Target, DUF2442 domain-containing protein (Bacteria): MKWQEWTSAADNASLWQGREEKGLLKAEHLSDYVLRLWFQDGLDVSLYELDFYPLVVEENPGGVFAPLKDKERFQQVRGEYALIWPNPETGAYDEHAIDIAPECVRFFCERYGNPLKVAEKRMAPS
Starting binder, a nanobody: QVQLQESGGGLVMTGGSLRLSCAVSGRFFFAYAIAWFRQAPGKEREFVSGMRVASGRTYSADSVKDRFTISRDKTKNTVYLQMNSLKPEDTAVYYCAAAFASSRRLLTSPSEVDYWGQGTQVTVSS

Predicted starting complex, target first:
């Protein structure tokens, strides 16, 4: 595991959520439950492909991901710091939207994901 | 499904110490927030201390933050609550609780818990 224990017992509840975390730059839906995921690592970008079928369909902790078994809903993902899908009741990216914490996404990418090379000149001049 | 099993409760004198354990079954242990809640007779279940397992970051209620420490064993699927300087008002049933880690909320409300343990009694006598 590449993650290090970095927290202390001095951290407090509400302020802790605002602490620095490495987050997603971008998420792109490829097909089925597969996402392409970009992370900013200083000046470098780390890129992964990850199949979410084991988490969303098989494990589905607490039933939280049940709405995402609908692939149309799954593809509504956003990757801005964290992974987030619309609230299944309101259709909005509100307080009760389905999300995955960025440290969890990074852990899953490193352990289960397929790292990809960042292509030279991947941004075309336009 | 995730199952939670608490152990380590018991009777202790004021000023004493106990360590509670929460064994967590499941493939994605590191994707959870694990928190301890407690319920004294005639009172509502209240948040005590929690952890984001992937990062190891912790948070605690103000009433216990100087006396209780939450930790994890990286080689086991187990979270601990070390309780020191115990007082009679700490007497309660202590519950281990789990939810998939959200970037937007800390696990501090019973309504956000996905899985509960059975509870373990802690009794602090004068």
């Amino acid at each position: 595991m590449k993650w290090q224990e970095w927290t202390s017992a001095a951290d407090n509840a509400s302020l802790w959520q605002g602490r620095e975390e490495k987050g997603l730059l971008k998420a792109e839906h490829l097909s089925d439950y597969v996402l392409r995921l970009w992370f900013q690592d200083g000046l470098d970008v780390s890129l992964y492909e990850l199949d979410f079928y084991p988490l969303v369909v098989e494990e589905n902790p607490g039933g939280v991901f049940a709405p995402l078994k609908d692939k149309e809903r799954f593809q509504q993902v956003r990757g801005e710091y964290a992974l987030i899908w619309p609230n299944p009741e309101t259709g909005a990216y509100d307080e009760h939207a389905i999300d995955i914490a960025p440290e969890c996404v990074r852990f899953f990418c490193e352990r289960y994901g397929n790292p990809l090379k960042v292509a030279e000149k991947r941004m075309a001049p336009s | 499904q995730v199952q939670l099993q608490e152990s380590g409760g018991g009777l202790v004198m004021t000023g004493g110490s106990l360590r509670l354990s929460c064994a967590v079954s499941g493939r994605f242990f590191f994707a959870y927030a694990i928190a301890w809640f407690r319920q004294a007779p005639g009172k509502e279940r209240e948040f005590v201390s929690g952890m984001r397992v992937a990062s190891g970051r912790t948070y605690s209620a103000d009433s216990v933050k100087d006396r209780f420490t939450i930790s994890r064993d990286k080689t086991k699927n187990t979270v601990y609550l070390q309780m020191n300087s115990l007082k009679p008002e700490d007497t309660a049933v202590y519950y281990c609780a789990a939810a998939f880690a959200s970037s937007r909320r800390l696990l501090t409300s019973p309504s956000e818990v996905d899985y509960w343990g059975q509870g373990t009694q802690v009794t602090v006598s004068s």

Every structure and every binding outcome described here was computed by a structure prediction model; none was measured in an assay.

## R52→M/Y59→V

The model suggested that R52→M/Y59→V left affinity for the target where it was, so the starting design stayed the parent. Both positions lie in CDR2 (numbering runs sequentially along each chain). R52 had packed against the target's W16 and formed a salt bridge with its E103. M52 kept the W16 contact but could not keep the bridge, since methionine carries no charge. Y59 had no steady contact with the target, while V59 touched W16. The pose shifted, and the binder's R57 picked up contacts with Q17 and G18 and a hydrogen bond to the backbone of A13. These gains may have offset the lost bridge.

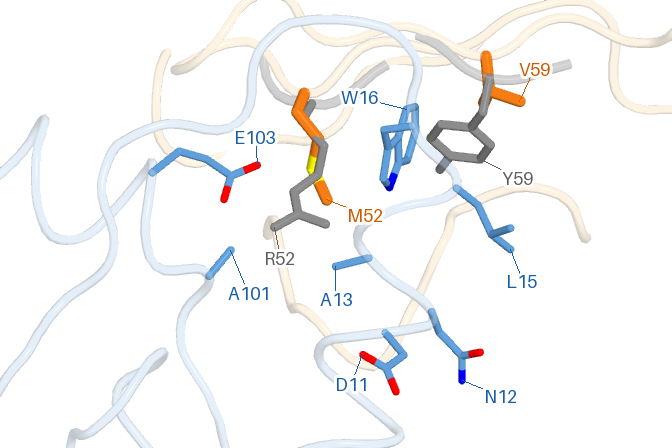
Close-up of R52→M/Y59→V, with the old side chains gray, the new ones orange and the target's residues, including W16 and E103, blue. Only one of the repeated predictions is pictured each time, with dashes for its possible hydrogen bonds; the text counts only contacts that most of the models share.

## R27→F/R104→M

With R27→F/R104→M, predicted binding deteriorated versus the parent, and the design was dropped. In the parent, R27 in CDR1 formed a salt bridge with the target's E58. R104 in CDR3 packed on I84 and D99, and its side chain hydrogen-bonded to the backbone of D94. The model did not settle on a reliable placement for the new design, so its contacts can't be read. A likely reason is charge: two arginines facing an acidic stretch of the target were exchanged for neutral side chains. The pair was tried together, so the loss can't be assigned to either one.

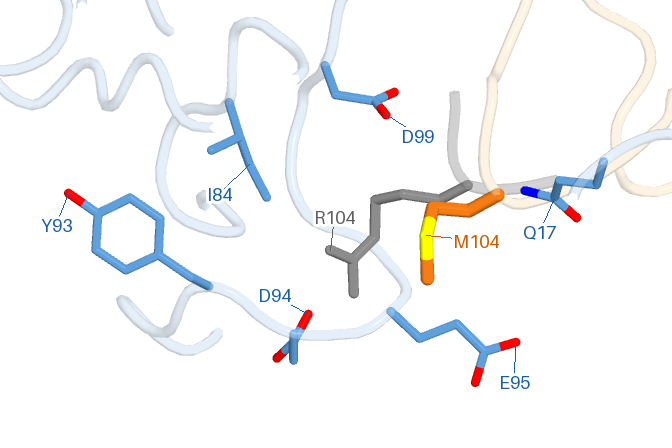
R104→M laid onto the parent's pose, with target residues I84, D94, E95 and D99 among those drawn.

## A54→V/Y59→F

Introducing A54→V/Y59→F gave an improvement in predicted binding, and this design became the new parent. Both replacements are in CDR2. A54 had packed on the target's E103, and V54 did the same. Residue 59 had no steady contact either before or after. The pose shifted a little, and F28 in CDR1 lost its contact with P54. The listed contacts therefore explain little of the gain. Valine does offer more nonpolar surface than alanine, which may have helped at position 54, but the two replacements were not separated.

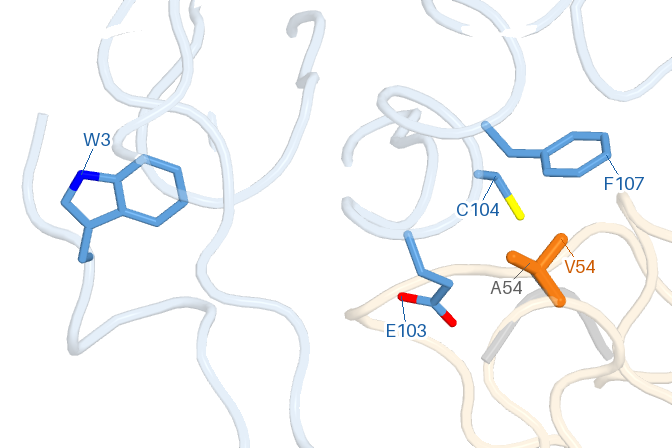
Close-up of A54→V, with target residues W3, E103, C104 and F107.

## S102→W/R104→Y

Binding was evaluated computationally for S102→W/R104→Y, which hurt it badly; the parent was kept. These CDR3 neighbors both worked on the same target residue: S102 hydrogen-bonded to D99, and R104 packed on D99 and I84. After the replacements the model gave no trustworthy pose, so nothing can be said about what W102 or Y104 touched. The probable problem is that a small polar residue became a bulky aromatic one just as the positive charge near D99 disappeared. How much each contributed is unknown.

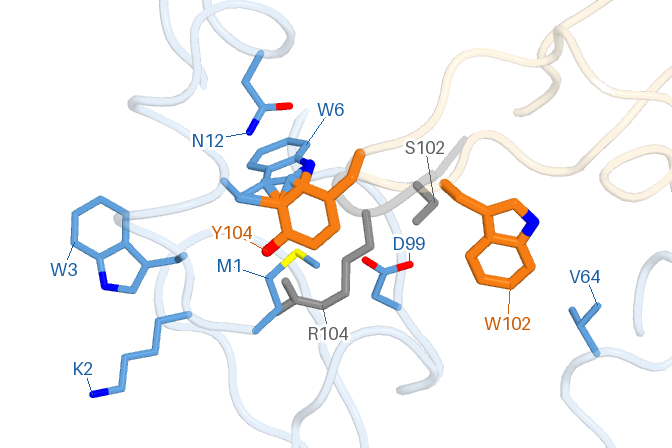
Close-up of S102→W/R104→Y, with target residues W3, W6, V64 and D99 among those drawn.

## F28→L/S55→R

The model suggested that F28→L/S55→R left affinity for the target about where it was, and the parent was unchanged. In CDR1, F28 had packed on the target's L55, E59, F108 and Y112; L28 touched only W6 and E59. In CDR2, S55 had made only slight contact with E103. R55 reached much further, packing on W16, R19, E21 and E103, with a salt bridge to E21 and a hydrogen bond to the backbone of R19. The pose also moved: F30 gained N12, and Y115 lost P61. The new charged contacts may simply have paid for the lost aromatic packing.

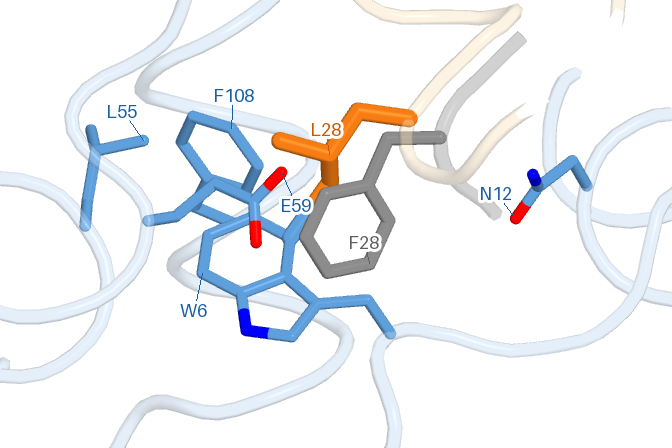
Close-up of F28→L, with the old binder laid onto the new pose and target residues W6, L55, E59 and F108 among those drawn.

## R57→F/R104→F

For R57→F/R104→F, predicted binding deteriorated sharply versus the parent, which stayed in place. R57 in CDR2 had no steady contact with the target in this parent, whereas R104 in CDR3 packed on I84 and D99. The model could not place the new design with any certainty. As with the earlier neutral replacements at 104, losing the positive charge beside D99 is the most plausible cause. R57 was changed in the same step, however, so its share remains open.

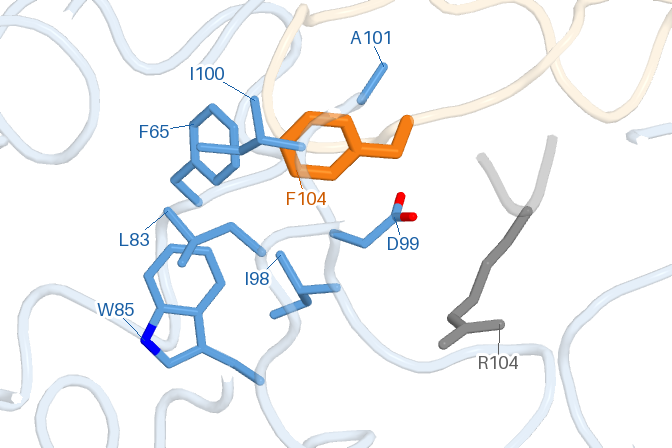
R104→F laid onto the parent's pose, with target residues F65, I98, D99 and I100 among those drawn.

## R52→F/F59→Y

Introducing R52→F/F59→Y brought a decline in predicted binding, and the design was not carried forward. R52 had bridged to the target's E103; F52 packed on W16 instead. Residue 59 had no steady contact in either form. Losing the bridge is not a full explanation, because methionine at 52 had lost it too without a predicted penalty. In this design the pose also shifted, and the backbone-to-backbone hydrogen bond between the binder's A101 and the target's A101 was gone. That loss may have outweighed the new contacts from F28 to P54 and from S103 to W3 and A101.

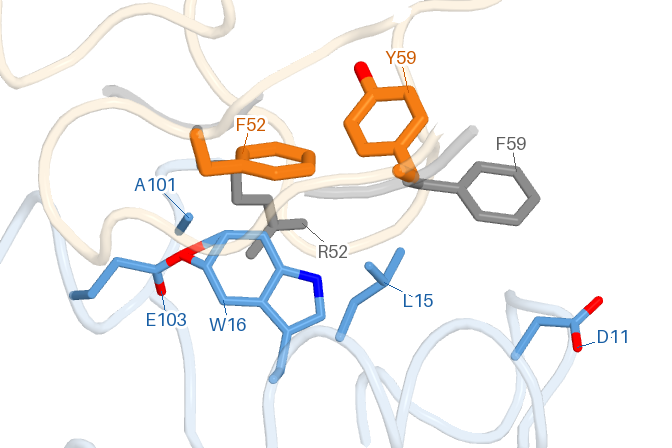
Close-up of R52→F/F59→Y, with target residues L15, W16 and E103 among those drawn.

## R27→Q/R105→Y

Binding was evaluated in the model for R27→Q/R105→Y, which hurt it, so the parent stood. In CDR1, R27 had lain lightly against the target's P54, E58 and E59; Q27 made a hydrogen bond to E59. In CDR3, residue 105 had no steady contact before or after. Glutamine can hydrogen-bond but has no charge, so it probably gave up attraction to the acidic pair E58 and E59. The pose shifted as well, costing contacts from F28 to Y112, A31 to F108 and Y32 to P61. Which replacement caused the shift is unclear.

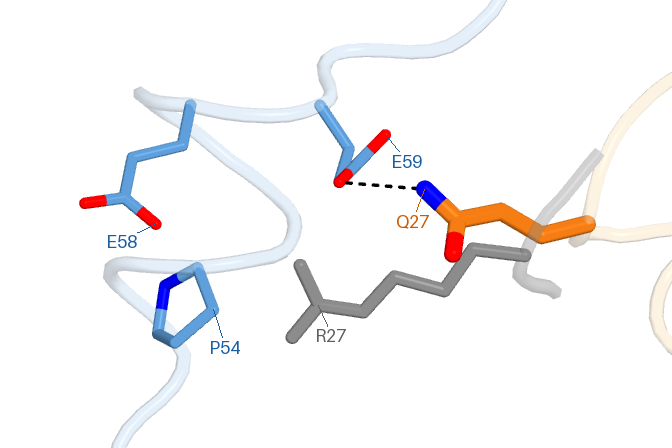
Close-up of R27→Q, with target residues P54, E58 and E59.

## S55→I/F59→I

The model suggested that S55→I/F59→I left affinity for the target about where it was, and the parent remained. Both sites are in CDR2. S55 had only grazed the target's E103, and I55 packed on it more firmly. Residue 59 still reached nothing steadily. Elsewhere, R57 gained a salt bridge with E21. None of this moved the prediction, perhaps because a nonpolar side chain gains little from resting on a charged glutamate.

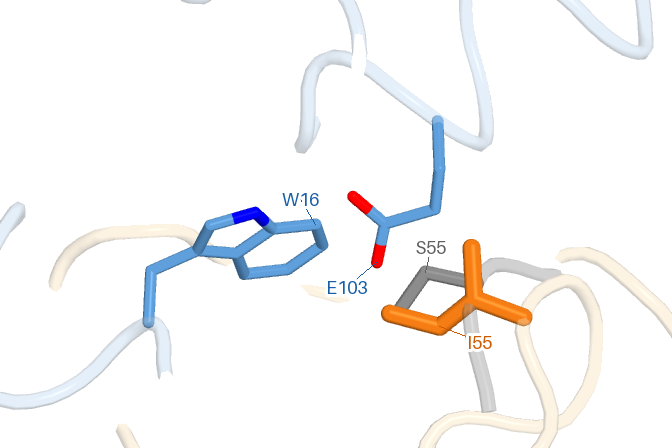
Close-up of S55→I, with target residues W16 and E103.

## Y32→D/R104→H

With Y32→D/R104→H, predicted binding deteriorated heavily versus the parent, and the design was set aside. Y32 in CDR1 had packed on the target's P61, and R104 in CDR3 on I84 and D99. No dependable pose came back, so the new contacts are unknown. Charge offers a consistent reading: aspartate added a negative charge close to an acidic part of the target, while histidine, mostly neutral at physiological pH, replaced a fully charged arginine. The two effects can't be told apart here.

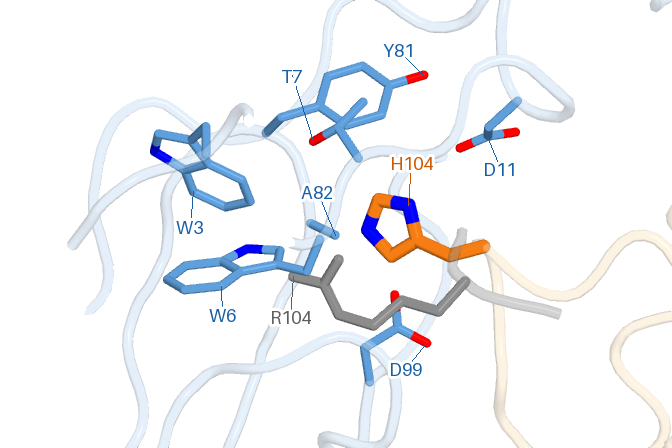
R104→H laid onto the parent's pose, with target residues W6, Y81, A82 and D99 among those drawn.

## A101→Y/L106→I

Introducing A101→Y/L106→I brought a decline in predicted binding, and the parent was kept. Both replacements are in CDR3. The binder's A101 had paired with the target's A101, backbone to backbone. Y101 instead packed on the target's A101, E103 and C104 and hydrogen-bonded to E103, while V54 gained C104. Residue 106 had no steady contact in either form. The design thus gained side-chain contacts but lost the backbone pairing, which the larger side chain may have disturbed.

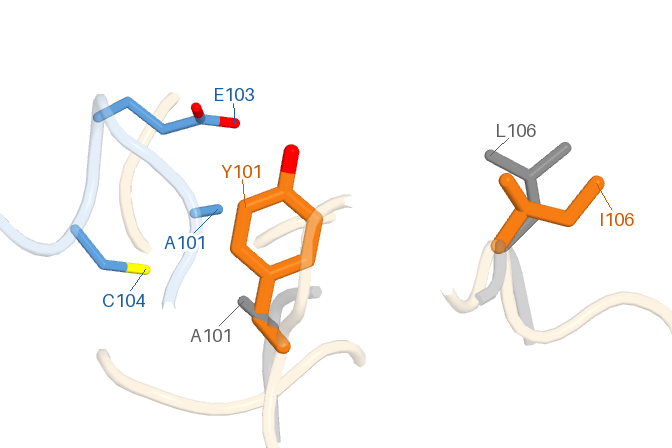
Close-up of A101→Y/L106→I, with the old binder laid onto the new pose and target residues A101, E103 and C104.

## F59→Y/R105→G

Binding was evaluated in the model for F59→Y/R105→G, which hurt it; the parent was unchanged. Neither residue 59 in CDR2 nor residue 105 in CDR3 had a steady target contact before or after. The pose shifted, however. R104 lost its packing on D99 and gained a hydrogen bond to the backbone of E95, and F28 lost Y112. The weakened hold on D99 may have mattered, but the contacts don't show which replacement led to it.

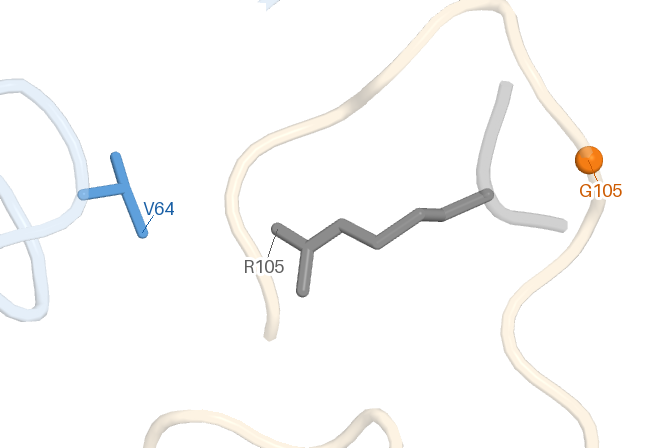
Close-up of R105→G, with target residue V64.

## R52→S/Y115→G

The model suggested that R52→S/Y115→G left affinity for the target lower than before, so the design was not adopted. R52 had bridged to the target's E103; S52 touched nothing steadily. Y115, late in CDR3, had packed on P61 and G62 and hydrogen-bonded to the backbone of G62. G115 has no side chain, so those contacts vanished, which is probably part of the cost. The backbone pairing between the two A101 residues was lost too. New contacts from F29 to N12, F30 to W16 and S103 to A101 did not compensate.

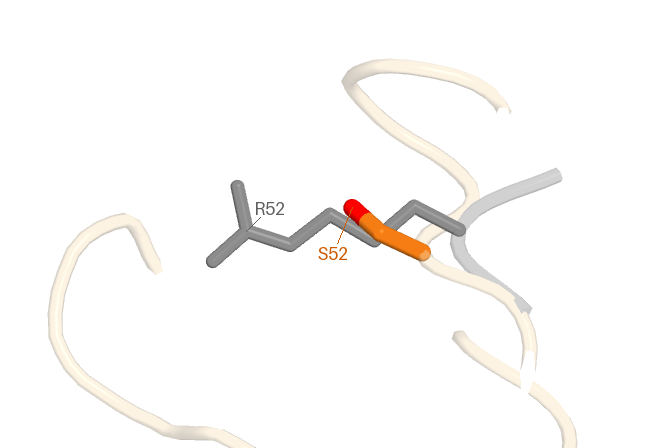
Close-up of R52→S, with the old binder laid onto the new pose and no target residue close enough to be drawn.

## F59→Y/L106→R

For F59→Y/L106→R, predicted binding held about steady versus the parent, which stayed as it was. Neither residue 59 nor residue 106 had a steady contact with the target in either form, and no other contact changed. The flat result fits two side chains that sit off the interface. It also suggests that F59→Y was not the main cause of the declines seen when it accompanied R52→F or R105→G.

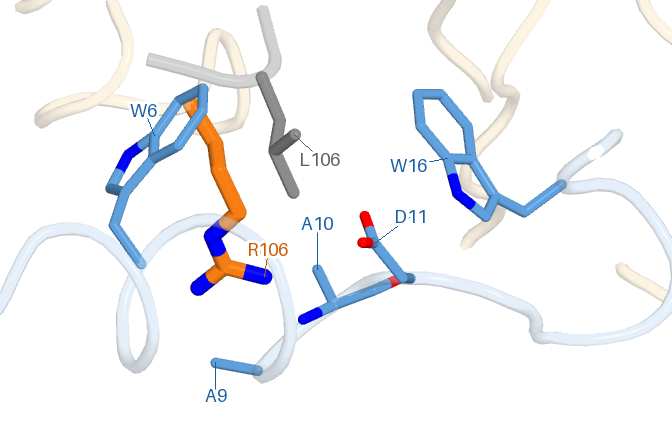
Close-up of L106→R, with target residues W6, A9, D11 and W16 among those drawn.

## F30→P/S103→T

Introducing F30→P/S103→T gave an improvement in predicted binding, and this design became the new parent. In CDR1, F30 had packed on the target's F107 and F108; P30 packed on W6 and F107. In CDR3, T103 kept both of S103's hydrogen bonds to D99, one of them from the backbone, and added packing on Y81 and A101. R104 also gained a salt bridge with D99. Threonine's extra methyl group, added without losing the hydroxyl, is a plausible contributor, though the proline was never tested alone.

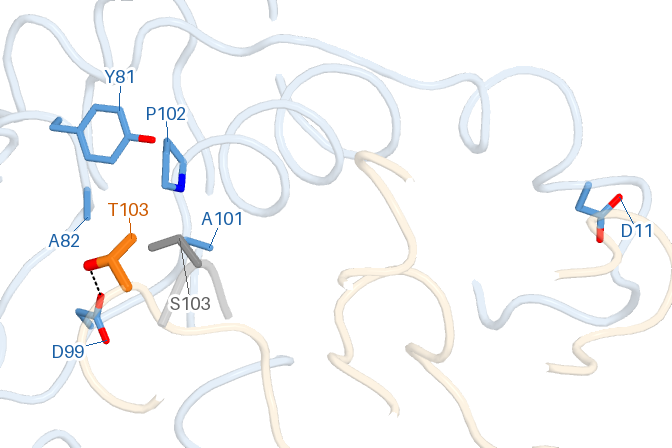
Close-up of S103→T, with target residues Y81, D99 and A101 among those drawn.

## A31→L/F100→Y

Binding was evaluated in the model for A31→L/F100→Y, which helped it, and the design was carried forward. In CDR1, A31 had packed on the target's C104 and F108; L31 reached L55, P61 and F108. In CDR3, Y100 kept F100's contacts with P61, F65 and I100, exchanged L55 and F108 for V64 and D99, and added a hydrogen bond to the backbone of D99. F28 regained P54, F29 gained W6, and Y32 gained a hydrogen bond to E59. More nonpolar surface at 31 and a hydroxyl at 100 both suit these surroundings, but their shares were not isolated.

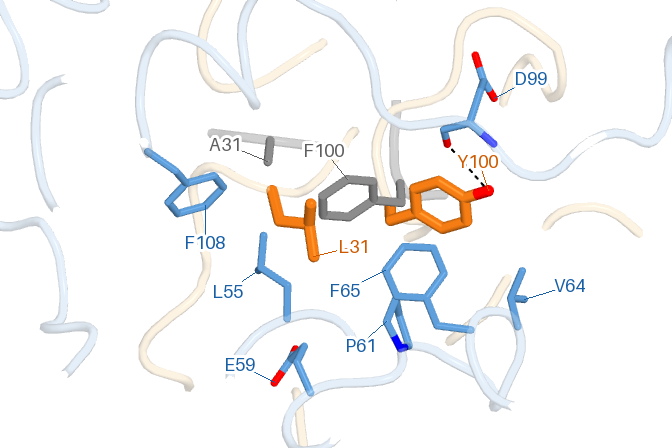
Close-up of A31→L/F100→Y, with target residues L55, P61, V64, D99 and F108 among those drawn.

## The best design

This last design was the best overall, with predicted binding far better than the start. It carries A54→V, Y59→F, F30→P, S103→T, A31→L and F100→Y.

Best design: QVQLQESGGGLVMTGGSLRLSCAVSGRFFPLYAIAWFRQAPGKEREFVSGMRVVSGRTFSADSVKDRFTISRDKTKNTVYLQMNSLKPEDTAVYYCAAAYASTRRLLTSPSEVDYWGQGTQVTVSS

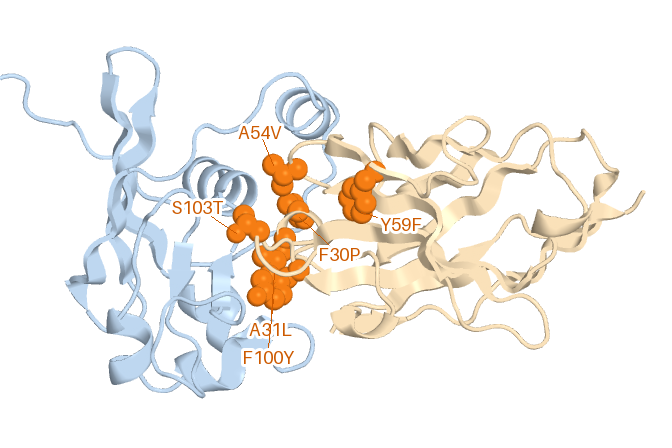
The whole complex, with the target pale blue, the binder pale orange and the side chains that differ from the start shown as orange spheres.

## What this target wants from a binder

The predictions favored a CDR3 built around the target's D99. Small hydroxyl residues at 102 and 103 and a tyrosine at 100 all hydrogen-bonded there, and R104 added a positive charge. Methionine, tyrosine, phenylalanine and histidine at 104 all came with declines, always alongside a second replacement, so keeping arginine is the safer choice. A small residue at 101 is favored too: every design that lost its backbone pairing with the target's A101 declined.

In CDR1, nonpolar side chains at 28 to 31 suited the surface formed by W6, L55, P61, F107 and F108. Arginine is favored at 27, opposite E58 and E59, since phenylalanine and glutamine both accompanied declines. An added negative charge near those glutamates looks unwise, though aspartate at 32 was tested only with a change at 104.

In CDR2, valine suited 54. Arginine at 52 could bridge to E103; methionine was tolerated, while phenylalanine and serine came with declines. Positions 55 and 59 accepted varied side chains and offered little to gain. Y115 is worth keeping for P61 and G62. Residue 105 deserves caution: both of its replacements accompanied declines that its own contacts don't explain.